# An antibody Fv against angiotensin-converting enzyme 2

The target was a flowering-plant (Mesangiospermae) sequence annotated as angiotensin-converting enzyme 2, possibly a single domain of it. The site was mostly helical, mixing nonpolar side chains with histidines and charged residues. All structures and binding effects described here were predicted by computation, and none was measured.

Target: MGDSSASYIHMVQHLIEKCLIFNMTKEECMEALSKHANIEPVITSTVWNELEKENKEFFEAYAQSKSKDDRMSEEETSQMIQKMISKSSKDTDD

Starting Fv: VH: QVQLVQSGAEVKKPGASVKVSCKASGYIFTTNYISWVRQAPGQGLEWMGVISFNGYTDYAQKLQGRVTMTTDTSTSTAYMELRSLRSDDTAVYYCARMGVWKGDVWGQGTTVTVSS VL: DIQMTQSPSSLSASVGDRVTITCRASEDVQIFLSWYQQKPGKAPKLLIYAASLLQTGVPSRFSGSGSGTDFTLTISSLQPEDFATYYCQQIYKGYTFGQGTKLEIK

Predicted starting complex, target first:
């Protein structure tokens, strides 16, 4: 349980937060991160549940507002995930 | 008691750079994004960009190429550097903690004055 | 970047009035919309997040509504301490602000 484990968990948290922007459910997020980032679904589920406990009112409002027609395509999802796991300060300066 | 404490006021010449710091305390720094926002005298709030603890950044289109945001997790500090300063960069610069899509904690602001 | 347009740019109202401020996004931002209050010389203070959720410690006379592109902040009974400038901010893609609405009492 070193710094790399904590960093990994926080990367998973940030990926989940992006999935929320794209109207994903917990199950959709688990599937997307597993497929596109090789993240074990149990890790995604655990981090999601902790976020939900800390932010209950937000997740309730989010669930009520979500529309399945607003989902990202598989290609858009892959690109978003790859950008988030690729760490470089130069990518955004240009 | 969650706090964001910013570095002190700066006076700069056009063409110089400024680097503002934002030190976090009272929460785990790596669980949130830090957003940077500025406000020119008598003007509204202008979003500059956001940084995550692992170095992911998203900058306002207007500032692309002139701004760099970084973090130092060992000191729980975020930094914003603005280069090639112009007189219209005179503003109060804020950092804010972004939790699950809300900006609930703000630094006190850092006044940057750019004058010839 | 997503453009946020507030209306009105300024208004005057009396204590006890019901005040409504609107915010329109150039793109659908779902519920990822916050409202802030800012008093002169101070950092902004979060009032509403997720379009309608009241931040802890904010008086219940403040409320928010809307989703997608059209949002409203309402103050149900204006108090003297509500003199301030109000900003909306979308946090869907980038984190852009509206231009602000200055609320003057009386």
């Amino acid at each position: 349980m070193g710094d790399s484990s904590a960093s990994y968990i926080h990367m998973v948290q940030h990926l989940i937060e992006k999935c929320l922007i794209f109207n994903m459910t917990k199950e959709e997020c688990m599937e997307a991160l597993s497929k596109h980032a090789n993240i074990e679904p149990v890790i995604t589920s655990t981090v999601w549940n902790e976020l939900e406990k800390e932010n209950k009112e937000f997740f309730e409002a989010y669930a009520q507002s979500k529309s399945k027609d607003d989902r990202m395509s598989e290609e858009e999802t892959s690109q978003m995930i790859q950008k988030m796991i690729s760490k470089s300060s130069k990518d955004t300066d240009d | 008691q969650v706090q964001l404490v910013q570095s002190g006021a700066e006076v700069k010449k056009p063409g110089a750079s400024v680097k503002v710091s934002c030190k976090a305390s009272g929460y785990i720094f790596t669980t949130n994004y830090i957003s940077w926002v500025r406000q020119a005298p008598g003007q509204g709030l202008e979003w500059m960009g956001v940084i995550s603890f692992n170095g992911y950044t998203d900058y306002a289109q207007k500032l692309q190429g002139r701004v760099t945001m970084t973090t130092d997790t060992s000191t729980s500090t975020a930094y914003m550097e603005l280069r090639s300063l112009r007189s219209d960069d005179t503003a109060v610069y804020y950092c804010a903690r972004m939790g699950v899509w809300k900006g609930d904690v703000w630094g006190q602001g850092t006044t940057v004055t750019v004058s010839s | 970047d997503i453009q946020m347009t507030q209306s009105p740019s300024s208004l005057s109202a009396s204590v006890g009035d019901r005040v409504t401020i609107t915010c329109r996004a150039s793109e659908d931002v779902q519920i990822f919309l916050s409202w802030y209050q800012q008093k002169p010389g101070k950092a902004p203070k979060l009032l509403i997040y997720a379009a309608s959720l009241l931040q802890t410690g904010v008086p219940s006379r403040f409320s928010g509504s809307g989703s997608g592109t059209d949002f409203t902040l309402t103050i149900s009974s204006l108090q003297p301490e509500d003199f301030a400038t109000y900003y909306c901010q979308q946090i869907y893609k980038g984190y852009t602000f509206g231009q602000g609405t200055k609320l003057e009492i009386k």

Numbering runs sequentially along each chain. Binder residues are marked heavy or light, and unmarked residues belong to the target. Each mutant was built on the current lead, initially the starting Fv, and compared with it.

## The heavy-chain rim and light CDRs 2 and 3

The binder bearing heavy p.Tyr59Thr was predicted to perform like the current lead, and the mutation was not kept. Neither side chain at this CDR-H2 position made lasting contact with the target, which probably explains why the ring was dispensable.

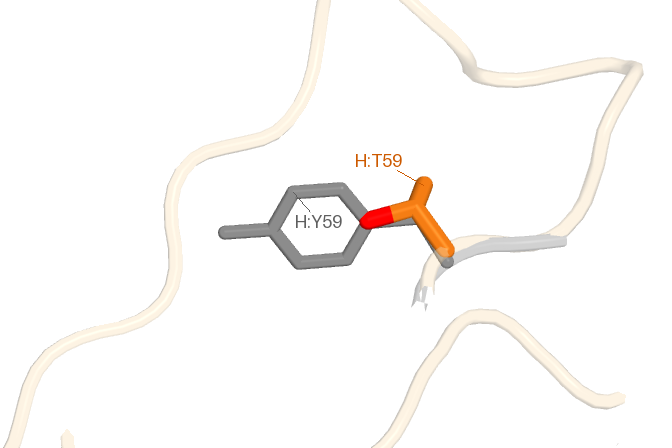
Heavy p.Tyr59Thr, with the old binder laid onto the new pose and no target residue near enough to draw; close-ups show old side chains in gray, new ones in orange and target residues in blue. Throughout, dashed lines are the polar contacts of just the one model drawn; only those that persist from model to model count as bonds in the text.

The heavy p.Thr31Asp mutant, modelled with the target, appeared to be a weaker binder. Heavy Thr31 in CDR-H1 had only grazed His10 and Gln13, and the mutant could not be placed reliably. Such faint contacts did little to explain the loss.

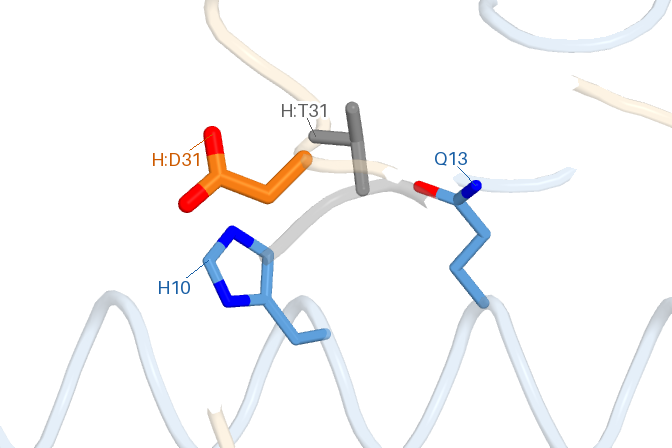
Heavy p.Thr31Asp beside target His10 and Gln13.

Light p.Ala50Phe + light p.Tyr92Trp likely disfavored complex formation, and strongly. Light Ala50 in CDR-L2 had rested against Phe58, and light Tyr92 in CDR-L3 against Ile21. No dependable complex emerged with both enlarged. Crowding was plausible, although it could not be assigned to either position.

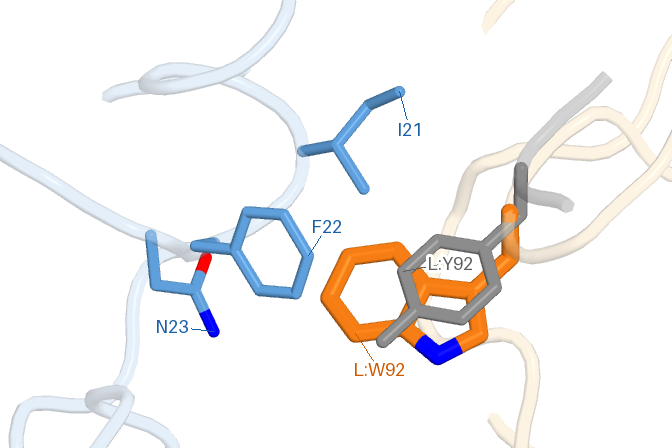
Light p.Tyr92Trp, laid onto the earlier pose, with target Ile21, Phe22 and Asn23.

In the heavy p.Ile28Phe + heavy p.Phe53Leu mutant, predicted recognition of the target about equalled that of the current lead, which stayed in place. Heavy position 28 lost a glancing contact with His10, while heavy Leu53 in CDR-H2 leaned on His10 as the phenylalanine had. A like-charge approach between light Asp28 and Asp70 also disappeared, without evident net benefit.

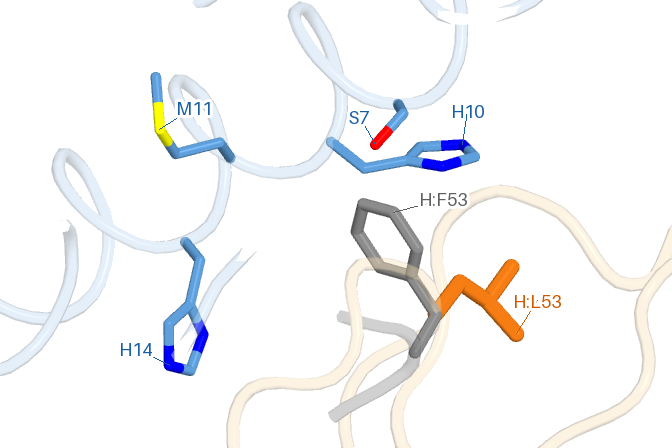
Heavy p.Phe53Leu with target Ser7, His10, Met11 and His14.

## CDR-H3 and the surface between Ile21 and Phe58

Applied to the current lead, heavy p.Trp101Phe was predicted to favor binding. The tryptophan had lain against Glu17 and Phe58. Phenylalanine kept those contacts and added Leu20 and Ile21, suggesting that the smaller, wholly nonpolar ring settled better among these hydrophobic side chains. This mutant became the current lead.

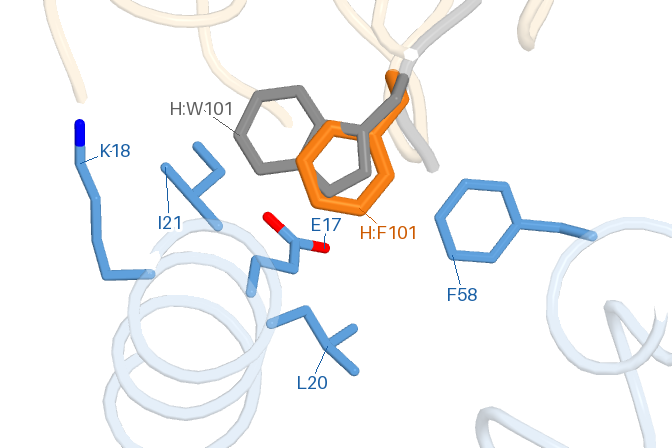
Heavy p.Trp101Phe among target Glu17, Lys18, Leu20, Ile21 and Phe58.

With heavy p.Tyr59Asp + heavy p.Phe101Trp swapped in, the Fv ended up a weaker predicted binder. Heavy position 59 still had no stable partner. The restored tryptophan met Leu20, Asn55, Phe58 and Phe59 but gave up Glu17 and Ile21, while heavy Tyr56 gained Lys18. This agreed with a preference for phenylalanine, though the added charge might also have contributed.

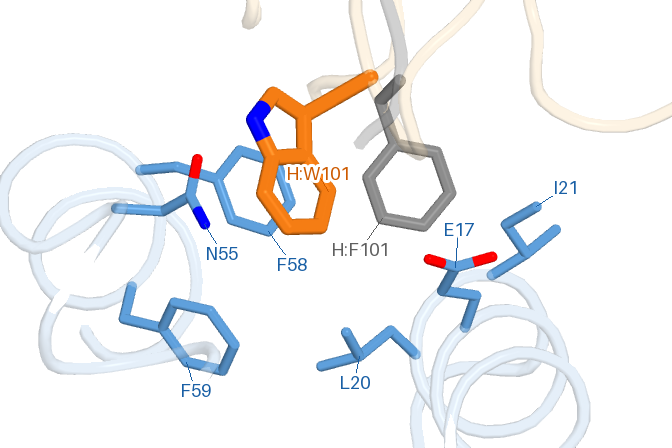
Heavy p.Phe101Trp with target Glu17, Leu20, Ile21, Asn55, Phe58 and Phe59.

The binder carrying heavy p.Tyr33Ile + heavy p.Phe101Leu fell far short of the current lead in the predictions. Heavy Tyr33 in CDR-H1 had sat against His14, and heavy Phe101 against Glu17, Leu20, Ile21 and Phe58. The mutant had no trustworthy placement. Both replacements were hydrophobic, so ring shape or size may have mattered at one or both positions.

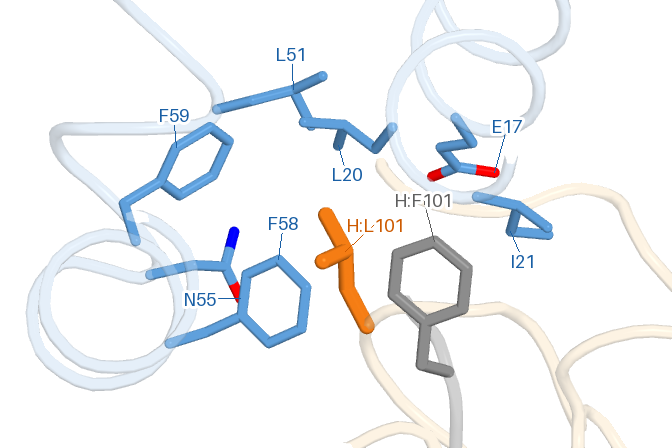
Heavy p.Phe101Leu with target Glu17, Leu20, Ile21, Leu51, Asn55, Phe58 and Phe59.

## The flanks at Met84 and Ala61

The heavy p.Tyr56Arg mutant looked a much weaker binder when modelled. Heavy Tyr56 in CDR-H2 had covered Lys83 and Met84, and with arginine the binding mode was unresolved. A ring can lie along methionine and the hydrocarbon stem of lysine. Arginine probably lost that fit and brought positive charge toward Lys83 and Lys87.

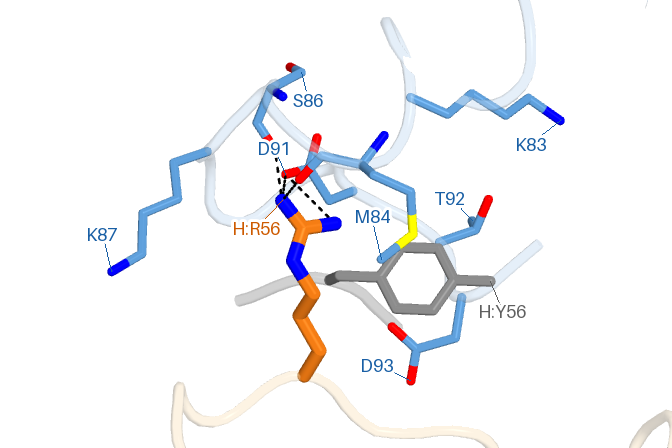
Heavy p.Tyr56Arg near target Lys83, Met84, Ser86, Lys87 and Asp91 to Asp93.

Light p.Ile31Val likely worked strongly against complex formation. Light Ile31 in CDR-L1 had pressed against Ala61, and the valine mutant found no convincing orientation. Valine is just one carbon smaller, so reach toward the small alanine may have mattered, but that contact hardly explained so large a change.

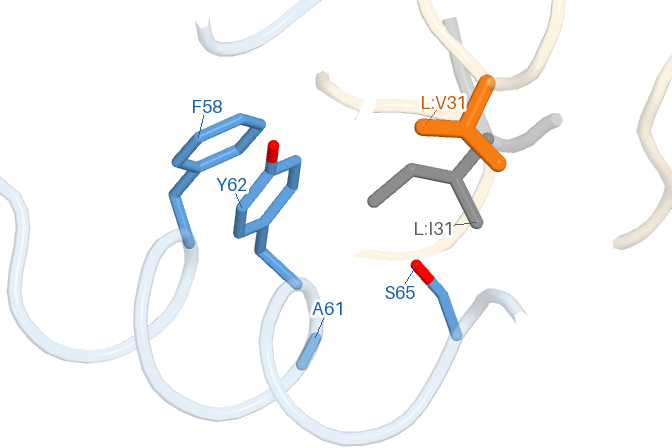
Light p.Ile31Val with target Phe58, Ala61, Tyr62 and Ser65.

For heavy p.Tyr56His + heavy p.Phe101Gln, computed recognition was far poorer than in the current lead. The original rings had engaged Lys83 and Met84 and the patch around Leu20, respectively, and the mutant yielded no reliable complex. Smaller, more polar side chains presumably suited these surfaces poorly, although their effects could not be separated.

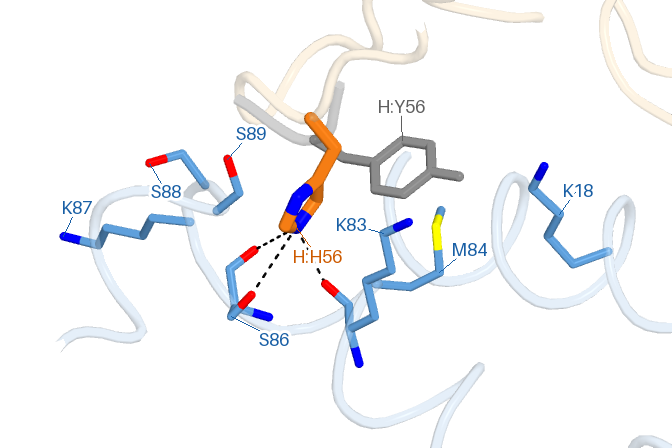
Heavy p.Tyr56His with target Lys18, Lys83, Met84 and Ser86 to Ser89.

## The light-chain face and the His10 edge

Introduced into the current lead, heavy p.Ile28Phe + light p.Phe32Glu was predicted to disfavor binding sharply. Light Phe32 in CDR-L1 had bridged Ile21, Phe58 and Tyr62. In a different pose, the glutamate kept Ile21 and formed a salt bridge with Lys18, while heavy position 28 brushed Glu54 instead of His10. Heavy Phe28 had been tolerated in an earlier pair, making the lost aromatic contacts the likelier cause.

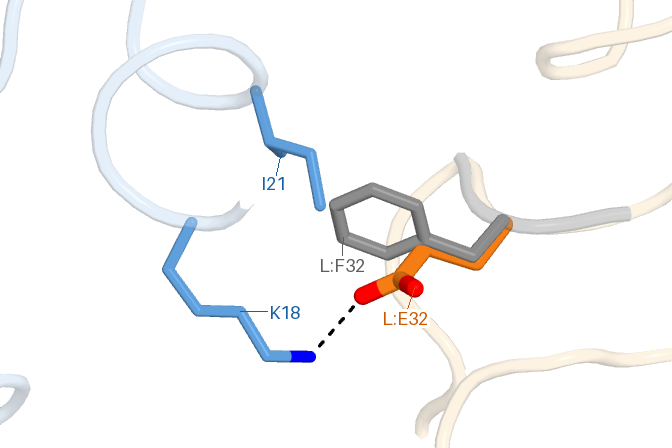
Light p.Phe32Glu with target Lys18 and Ile21, the old binder laid onto the new pose.

Swapping in heavy p.Phe53His + light p.Ile31Gln left a much weaker predicted binder. In the current lead, heavy Phe53 spanned Ser7, His10, Met11 and His14, and light Ile31 met Ala61. The mutant's position on the target was uncertain. Both mutations made a nonpolar contact polar, and either could have been costly.

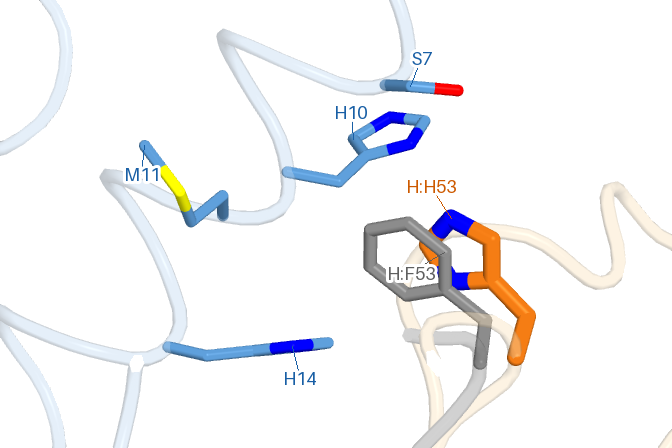
Heavy p.Phe53His, laid onto the earlier pose, with target Ser7, His10, Met11 and His14.

The binder bearing heavy p.Phe53Leu + heavy p.Asn54Gly was computed to underperform the current lead. Heavy Leu53 retained only His10, and heavy position 54 traded faint contacts along Met84 to Lys87 for equally faint ones with His10 and His14. The pose shifted, adding hydrogen bonds from the heavy Thr30 backbone to His10 and from heavy Tyr33 to Glu17, but separating light Leu53 from Phe58. Leucine had been tolerated at heavy position 53 when the ring there engaged only His10, so the loss may have reflected the ring's now broader role, the flexible glycine, or both.

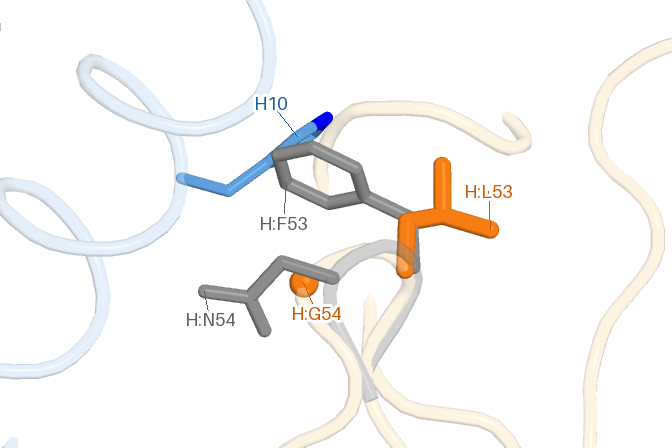
Heavy p.Phe53Leu + heavy p.Asn54Gly with target His10, the old binder laid onto the new pose.

The light p.Leu53Gln mutant was, as modelled, apparently a far weaker binder. Light Leu53 in CDR-L2 had lain across Glu57 and Phe58, and the mutant could not be positioned with confidence. Glutamine is similar in size, so its polar amide was probably a poor partner for the Phe58 ring.

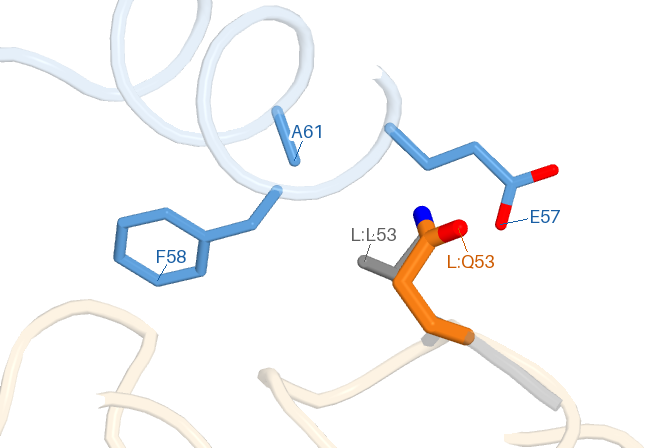
Light p.Leu53Gln, laid onto the earlier pose, with target Glu57, Phe58 and Ala61.

## The CDR3 loops and the Gln13 and His14 surface

Heavy p.Val100Leu + light p.Tyr92Lys likely favored complex formation. Heavy Val100 in CDR-H3 had engaged only Asn55, whereas the longer leucine also reached Glu17 and Phe58. Light Lys92 kept the Ile21 contact, presumably through its hydrocarbon stem. As the pose shifted, heavy Tyr56 gained Lys18 and light Gln30 lost its hydrogen bond to the Ile21 backbone. Fuller packing by leucine was a plausible cause, but neither mutation was tested alone. Both were carried into the current lead.

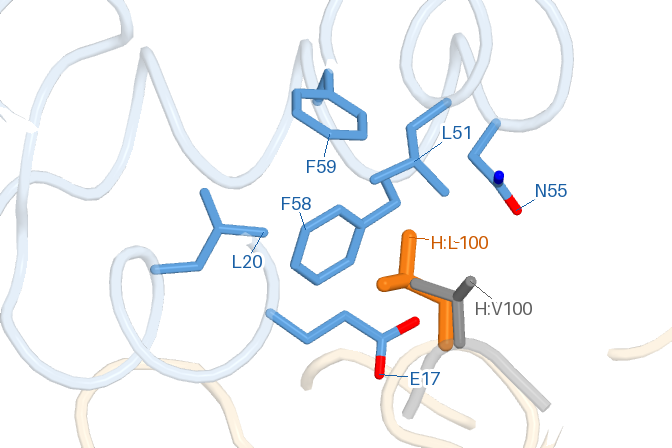
Heavy p.Val100Leu with target Glu17, Leu20, Leu51, Asn55, Phe58 and Phe59.

In the heavy p.Thr31Tyr + heavy p.Ser52Asp mutant, predicted recognition was poorer than in the current lead. Heavy position 31 stayed against His10, but its backbone hydrogen bond moved from Gln13 to His14. Heavy Ser52 in CDR-H2 had no steady partner, and the aspartate merely skimmed His14, while heavy Phe53 lost Ser7. The added bulk or charge may have unsettled this edge.

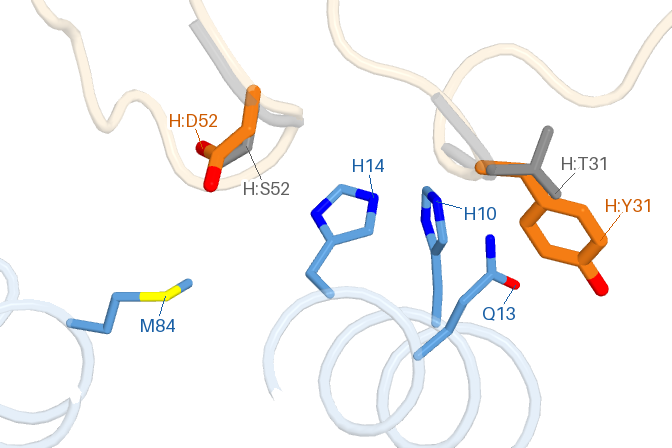
Heavy p.Thr31Tyr + heavy p.Ser52Asp with target His10, Gln13, His14 and Met84.

## The interface as a whole

The best design carried heavy p.Val100Leu + heavy p.Trp101Phe + light p.Tyr92Lys. It was predicted to bind far better than the starting Fv, with moderate confidence in the modelled interface.

Final Fv: VH: QVQLVQSGAEVKKPGASVKVSCKASGYIFTTNYISWVRQAPGQGLEWMGVISFNGYTDYAQKLQGRVTMTTDTSTSTAYMELRSLRSDDTAVYYCARMGLFKGDVWGQGTTVTVSS VL: DIQMTQSPSSLSASVGDRVTITCRASEDVQIFLSWYQQKPGKAPKLLIYAASLLQTGVPSRFSGSGSGTDFTLTISSLQPEDFATYYCQQIKKGYTFGQGTKLEIK

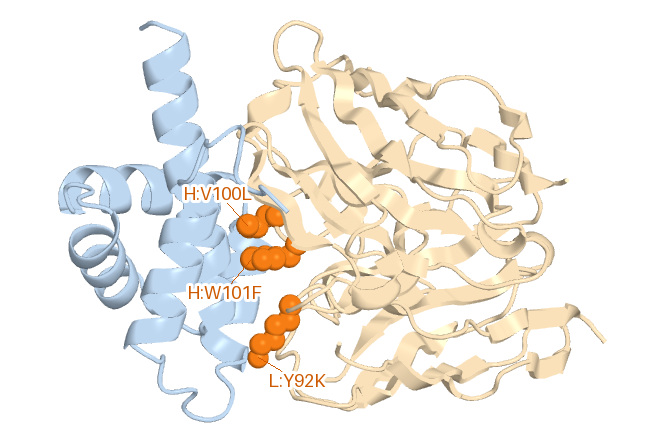
The final complex, with the target in pale blue, the binder in pale orange and side chains that differ from the start as orange spheres.

The predictions favored close nonpolar packing around Leu20, Ile21 and Phe58. Heavy position 101 did best with phenylalanine, alongside leucine at heavy 100. The light chain completed that surface with a ring at 32, isoleucine at 31, a small alanine at 50 and leucine at 53, while lysine was accommodated at 92. On the other flank, the favored arrangement kept heavy Tyr33 on His14, heavy Phe53 on His10 and its neighbors, and heavy Tyr56 across Lys18, Lys83 and Met84. Hydrogen bonds tied heavy Thr30 to His10, the heavy Thr31 backbone to Gln13, and heavy Asn54 to the Met84 backbone.

Single mutations argued against aspartate at heavy 31, arginine at heavy 56, valine at light 31 and glutamine at light 53. Paired mutations cautioned, less specifically, against enlarging light 50 and 92 together or replacing the contacting rings with polar side chains. In these models, new salt bridges or hydrogen bonds did not make up for lost packing.